A nanobody against a glycosyltransferase 2-like domain

An arginine on a strand of the target stood out at this site, with hydrophobic residues on either side of it and a helix nearby presenting leucines and a glutamate. The target was a glycosyltransferase 2-like domain-containing protein, and the binder was a nanobody, numbered here sequentially along its chain. Every structure and binding outcome came from computational prediction, and none was measured.

Target sequence: MMRKEAVSLSDISFVIPTNRQKIYTINSIPKECEVIISHEKPLGKARNDGIYRATRRWIILCDDDIRFSENFLGLLRELADEHAIIGLEAYYPSPFVIGRLMMFTKSAWLRIGKFDERAHGDETEWCIRAVEKGYKIIRLSRDCVYHYPHKKVKPKTEFGNLLYLLRKHPKFPLYVLKLIITKMRDSSYNEEYEG

Starting nanobody: QVQLVESGGGSVQAGGSLRLSCAASGVTDGIYEMGWFRQAPGKQREFVAAILPRSGIAYYADSVKGRFTITRDNAKNTMYLQMDSLKPEDTAVYYCNARDLVYFSGGGDYWGQGTQVTVSS

Modelled complex:
């Protein structure tokens, strides 16, 4: 019989890539948790820098404009699994998670490898490598955390990310193909933010 | 194979209550979350509520917090959504959802067929 150990707040490092001085996300992070801020550019480099500097077993990689409730942090700690990547579901039908919030162990990051050091699409590419190495994905509704509205990302950026993924993983299984087809067919799923 | 069947939808006046049920069959140990989504005509499907079967932890969209309560009867593999203080804005097709872990070769979401809820002024 296998049991999960409870995840203590003192075992968690929050990693926040940002180009801002004031960071809203910090206000809802428990004092027991380590907080690592990275100002590196591009985004993938900031993610790697922050994770490398983190000292705790569990990494919560998150954006600078969200708010955590005690209930939501409890949910993450309950679902924590060293063989899984937890995150928020994408805006379109996808087996993967978005970089707004992701939770994994530092040892998973070491085994999967670094994020590609680019501005967009690095988190999806990283998740592809994760599942190829046997990690599982746990997707949570985007509505389980509060986040501030942002301007919508242009369709050109989304197209470039899809091309990048196809070049990097040309023989990736059916899920990438489904993503491309769904994105091309269903404009009702083409939203980036609520605002 | 996971199958989800919703029931309990119907018409009610504003301020009224309805209780939705979702009977699940074929549920595997990989299902870590069950929940409800809704879709109004001309709108995108939106999250309503979710519950973790193992622990019973629940969470809600802001628009329904305090009015809706999600529960689960583990013995019957049935999930419920108690909807109180209903508003016309709650009018939608309500879908039961179950989430499995995603693997390299499988996993994903399971959906019911939906049940209509109509709230009139």
């Amino acid at each position: 019989m296998m049991r999960k150990e409870a995840v203590s707040l003192s075992d968690i490092s929050f990693v926040i890539p940002t180009n801002r001085q004031k960071i809203y996300t910090i206000n809802s992070i428990p004092k027991e948790c380590e907080v690592i801020i990275s100002h590196e550019k591009p985004l993938g480099k900031a993610r790697n820098d922050g994770i490398y500097r983190a000292t705790r077993r569990w990494i919560i990689l998150c954006d600078d404009d969200i708010r955590f409730s005690e209930n939501f942090l409890g949910l993450l700690r309950e679902l924590a699994d060293e063989h899984a990547i937890i995150g928020l579901e994408a805006y379109y039908p996808s087996p993967f998670v978005i970089g707004r919030l992701m939770m994994f162990t530092k040892s998973a990051w070491l085994r999967i490898g670094k994020f590609d050091e680019r501005a967009h699409g690095d988190e999806t590419e990283w998740c592809i490598r994760a599942v190829e190495k046997g990690y599982k994905i746990i997707r949570l509704s985007r509505d389980c955390v509060y986040h501030y509205p942002h301007k919508k990302v242009k369709p050109k950026t989304e197209f470039g990310n899809l091309l990048y993924l196809l070049r990097k993983h040309p023989k990736f299984p059916l899920y990438v193909l489904k993503l491309i087809i769904t994105k091309m067919r269903d404009s009702s799923y083409n939203e980036e933010y609520e605002g | 194979q996971v199958q989800l069947v919703e029931s309990g939808g119907g018409s009610v006046q504003a301020g009224g209550s309805l209780r939705l049920s979702c009977a699940a069959s074929g549920v595997t140990d990989g299902i870590y979350e069950m929940g409800w989504f809704r879709q109004a005509p001309g709108k995108q499907r939106e999250f309503v509520a979710a519950i973790l079967p193992r622990s019973g932890i629940a969470y809600y969209a802001d628009s329904v917090k305090g009015r809706f309560t999600i529960t689960r009867d583990n013995a019957k593999n049935t999930m419920y959504l108690q909807m109180d203080s209903l508003k016309p804005e709650d009018t939608a097709v309500y879908y039961c959802n179950a989430r499995d872990l995603v693997y390299f070769s499988g996993g994903g979401d399971y959906w019911g067929q939906g049940t209509q809820v109509t709230v009139s002024s």

That arginine was the target's R139. In the starting model, the nanobody's CDR3 lay along its strand, joined by CDR1 residue Y32. CDR2 faced the target's helical residues N71, L75, E78 and L79, while framework residue F47 rested against the target's S141 and D143. Each mutant was made from the best design so far and compared with it.

1. When R99→G + G108→L was introduced, the predicted verdict was a large loss of binding. In CDR3, R99 had formed a salt bridge with the target's E89 and a hydrogen bond to the backbone of R139, while G108 only grazed R139. The mutant could not be placed reliably on the target. Losing the charge or adding bulk could each have been responsible.

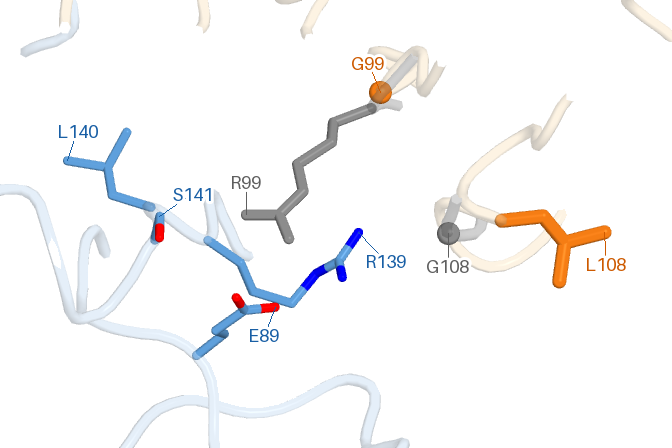
R99→G + G108→L, laid onto the earlier pose near target residues E89 and R139, with old side chains gray, new ones orange and target residues blue. Each close-up shows one of several predicted models, with close polar atoms joined by dashes; only those that persist from model to model count as bonds in the text.

2. Taken on its own, Y59→E appeared to disfavor binding strongly in the model. This CDR2 tyrosine had rested on the target's L75 and C144, and with glutamate no dependable binding geometry emerged. A charged group was probably a poor substitute for a ring covering a nonpolar patch.

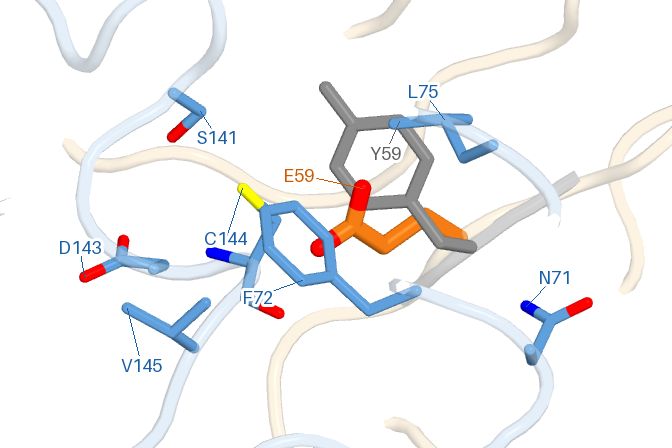
Y59→E, laid onto the earlier pose, with target residues including L75, D143 and C144.

3. Relative to the best design so far, G108→Q was predicted to bind far worse. The glycine had hardly met the target's R139, and the mutant's placement was uncertain, so contacts did not explain the loss. CDR3 may have needed glycine's small size or backbone freedom here.

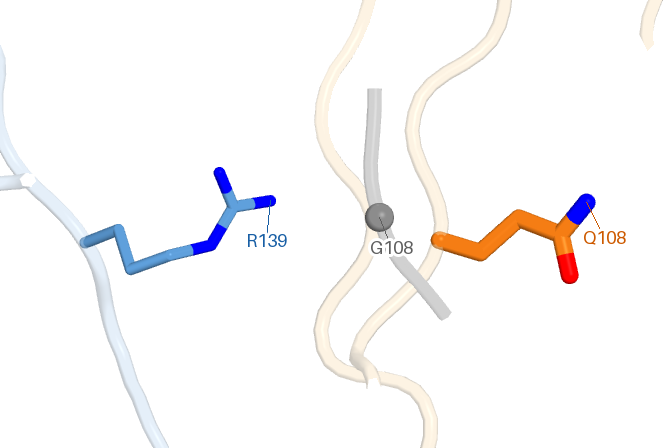
G108→Q beside the target's R139.

4. What was modeled here was D100→N + G106→E, and it appeared to impair binding severely. Within CDR3, D100 had only brushed the target's R139, and G106 had no consistent partner. The mutant gave no trustworthy complex. A change in loop shape was possible, but the contacts offered no explanation and neither mutation could be singled out.

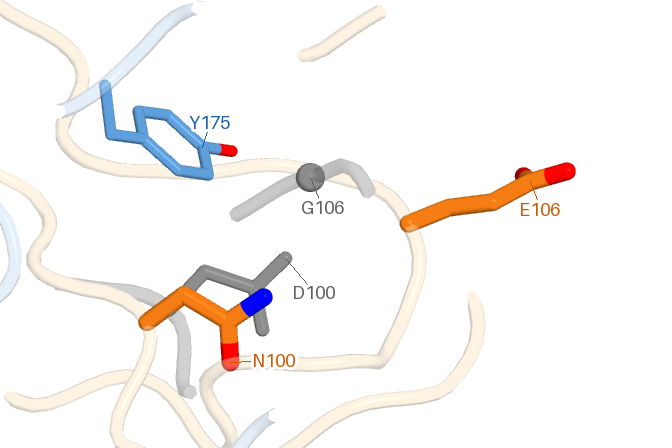
D100→N + G106→E, laid onto the earlier pose, with the target's Y175.

5. For Y59→S, predicted affinity fell far below that of the best design so far. Serine was too short to replace the ring against the target's L75 and C144, and the model found no settled arrangement. Since this mutation added no charge, the two results at position 59 suggested that losing the large packing surface was damaging in itself.

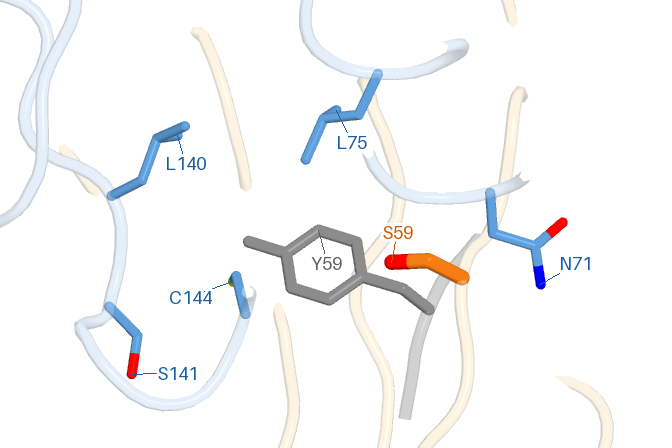
Y59→S with target residues including L75, L140 and C144.

6. With R99→Y, computed binding came out much weaker than for the best design so far. Tyrosine offered bulk and a hydrogen-bonding group, but could not reproduce the salt bridge to the target's E89, and no reliable complex resulted. Arginine apparently earned its place despite sitting near the like charge of the target's R139.

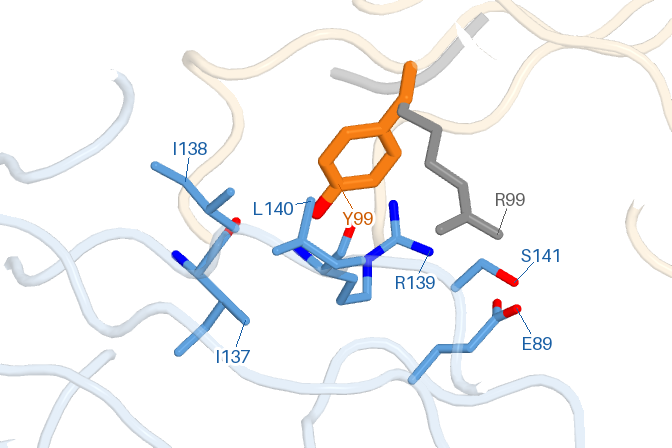
R99→Y, laid onto the earlier pose, with target residues including E89, I138 and R139.

7. When A58→I + F104→S was introduced, the prediction was a severe impairment of binding. A58 in CDR2 had hydrogen-bonded through its backbone to the target's N71, and F104 in CDR3 had lain against the target's V131 and E132. The mutant's position was left unresolved. A branched side chain might have disturbed that backbone, or the missing ring might have cost packing.

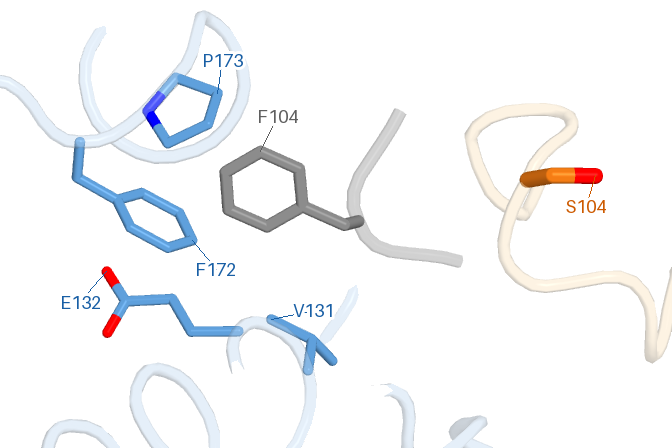
F104→S, laid onto the earlier pose, with target residues including V131, E132 and F172.

8. Taken together, R54→I + F104→R appeared to disfavor binding heavily in the model. R54 in CDR2 had sat near the target's K4, so removing its charge could have eased a repulsion, yet no convincing complex formed. This mutant also gave up the F104 ring, which suggested a shared cause with the previous one, although F104 was never changed alone.

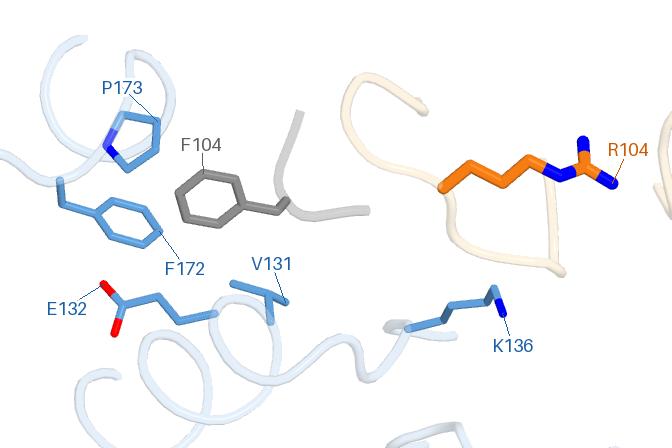
F104→R, laid onto the earlier pose, with target residues including V131, E132 and K136.

9. Compared with the best design so far, S55→I was expected to bind far worse. The CDR2 serine had made a hydrogen bond to the target's E78, and the mutant could not be positioned with confidence. Isoleucine had no hydroxyl to offer and probably put a bulky, nonpolar group against the carboxylate.

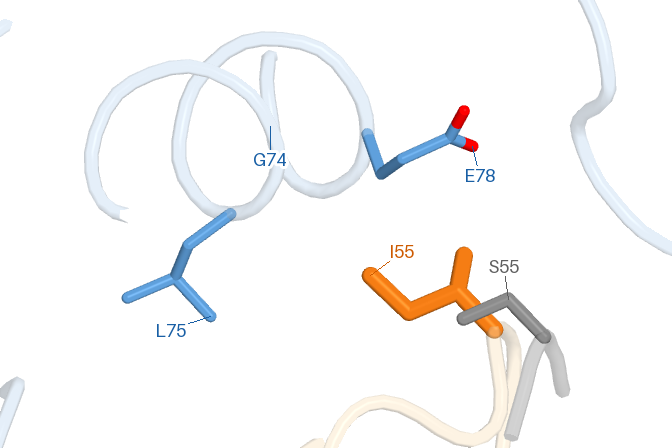
S55→I with target residues G74, L75 and E78.

10. The mutant modeled here was Y32→N + R99→Y, and it appeared to weaken binding greatly. Y32 had touched the target's L79 and I138, linking helix and strand, and, like R99, had hydrogen-bonded to the backbone of R139. No dependable complex remained. Because R99→Y had been so costly alone, this revealed little about position 32.

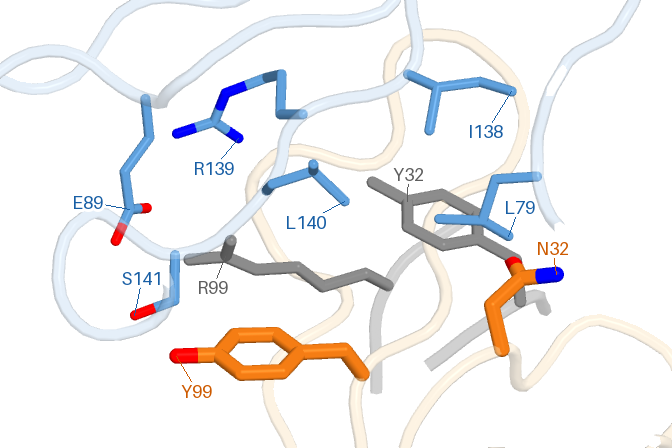
Y32→N + R99→Y with target residues including L79, E89, I138 and R139.

11. For D109→Q, computed affinity was greatly diminished against the best design so far. This CDR3 aspartate had formed a salt bridge with the target's R139 while lying near its acidic E89. Neutral glutamine left the binding geometry uncertain, suggesting that the attraction had outweighed the repulsion. The nanobody's R99 and D109 seemed to act as a charge pair complementary to the target's E89 and R139.

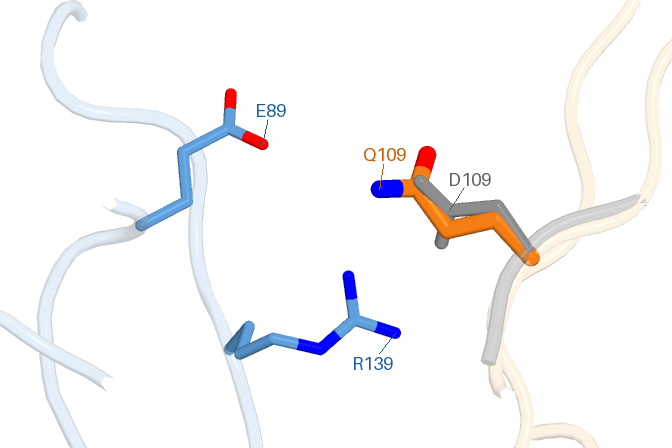
D109→Q, laid onto the earlier pose, with target residues E89 and R139.

12. With L101→V, predicted binding came out stronger than for the best design so far. Valine kept this CDR3 position's contacts with the target's K136 and I138, and the nanobody's Y32 gained packing against R139. The shorter, beta-branched residue may have suited the extended backbone where its neighbor V102 paired with the target's I137. This mutation was carried forward.

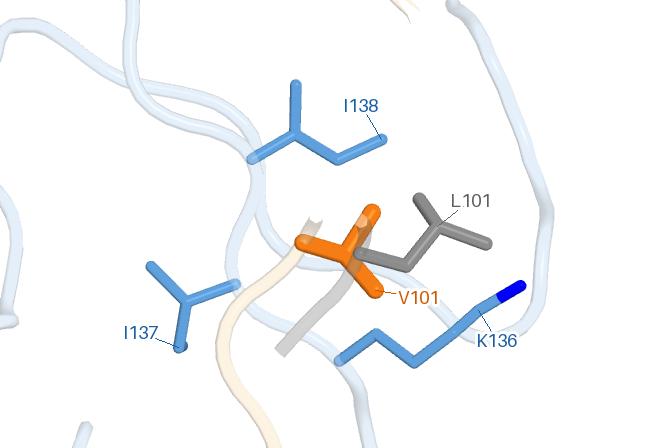
L101→V with target residues K136, I137 and I138.

13. When R99→L was introduced, the predicted verdict was a steep drop in binding. Leucine could supply neither the salt bridge to the target's E89 nor a side-chain hydrogen bond to the R139 backbone, and the mutant had no reliable placement. As with tyrosine, bulk without positive charge seemed insufficient, so the L101→V design stayed in place.

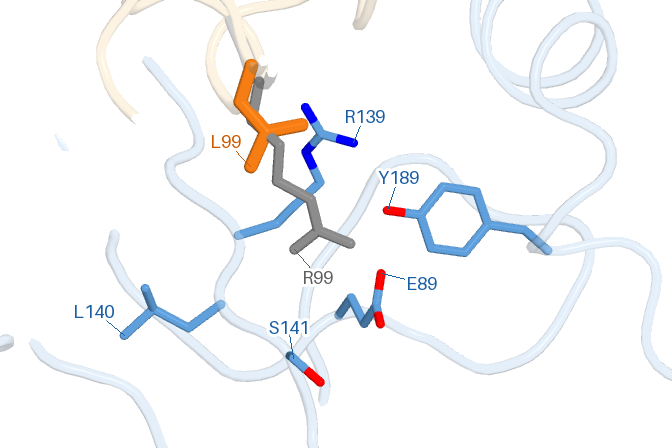
R99→L, laid onto the earlier pose, with target residues including E89, R139 and Y189.

14. Taken on its own, I57→R appeared to favor binding in the model. In the best design so far, this CDR2 isoleucine had simply leaned on the target's L75. Arginine kept that contact, extended it to G74, and added a hydrogen bond to N71 and a salt bridge with E78. Its long stem and charged tip apparently matched a helix face that was partly nonpolar and partly acidic. It was carried forward with V101.

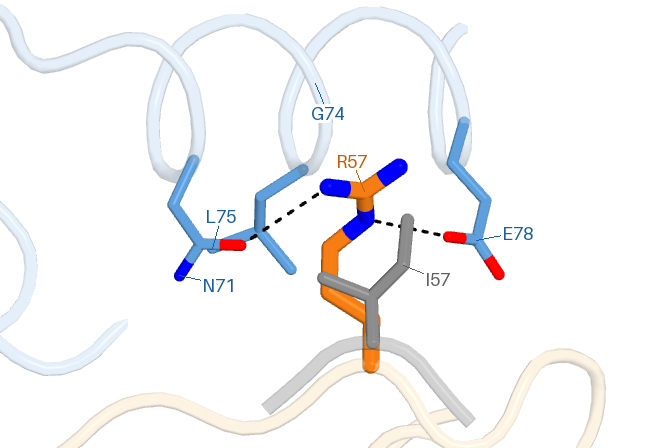
I57→R with target residues N71, G74, L75 and E78.

15. Relative to the best design so far, Y59→F + R99→N was predicted to bind far worse. Phenylalanine retained the ring that had met the target's L75 and C144, while asparagine removed the charge that had paired with E89. The complex was poorly defined. Earlier results made R99→N the likelier cause, but the importance of the tyrosine's hydroxyl remained open.

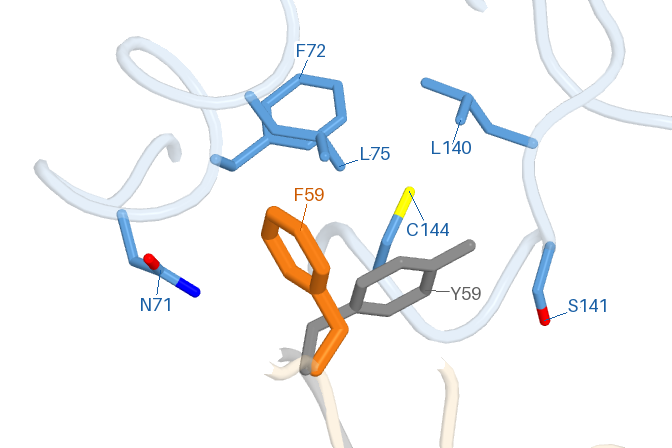
Y59→F, laid onto the earlier pose, with target residues including L75, S141 and C144.

16. What was modeled here was P53→I + Y103→D, and it appeared to enhance binding. Position 53 in CDR2 had no lasting target contact before or after. In CDR3, Y103 had skimmed the target's Y135, whereas D103 lay against K136, plausibly suited to its positive charge, though no salt bridge was seen. The nanobody's Y59 gained packing on L140 and a hydrogen bond to the S141 backbone. Its V102 exchanged the target's P95 for F96, and its F104 lost contact with E132 and F172. Both mutations were kept, and neither could be credited alone.

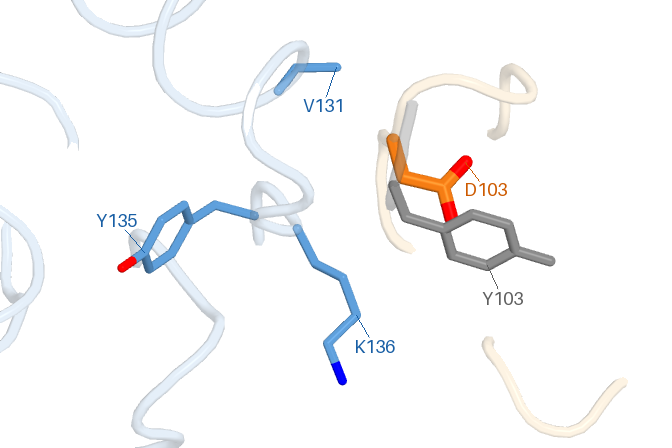
Y103→D with target residues V131, Y135 and K136.

The best design overall carried P53→I + I57→R + L101→V + Y103→D. It was predicted to bind far better than the start, with a confidently modeled interface.

Final nanobody: QVQLVESGGGSVQAGGSLRLSCAASGVTDGIYEMGWFRQAPGKQREFVAAILIRSGRAYYADSVKGRFTITRDNAKNTMYLQMDSLKPEDTAVYYCNARDVVDFSGGGDYWGQGTQVTVSS

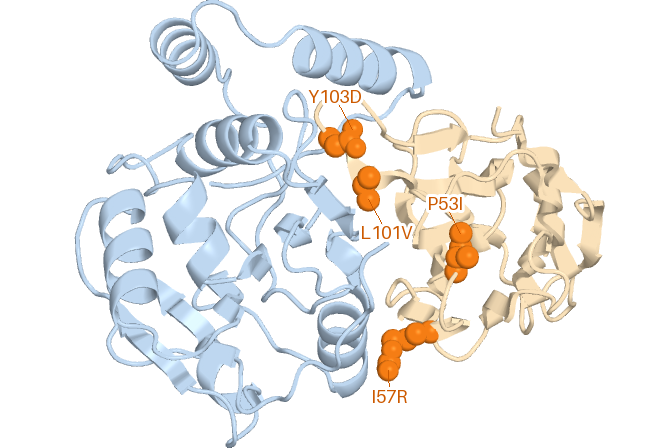
The whole final complex, with the target pale blue, the nanobody pale orange and side chains that differ from the start as orange spheres.

The predictions favored a binder that met the target's charges with opposite ones: arginine at 99 for E89, aspartate at 109 for R139, and arginine at 57 for E78, supported by a hydroxyl at 55. They favored tyrosine at 59 over the target's L75, L140 and C144, and a compact valine at 101 against K136 and I138. The nanobody's Y32, F47, L52 and V102 supplied further packing, though none was tested alone, and I53 and D103 were supported only as a pair. The changes to avoid were neutralizing 99 or 109, placing a small or acidic residue at 59, putting a bulky hydrophobe at 55, enlarging G108 and, less certainly, removing the ring at 104.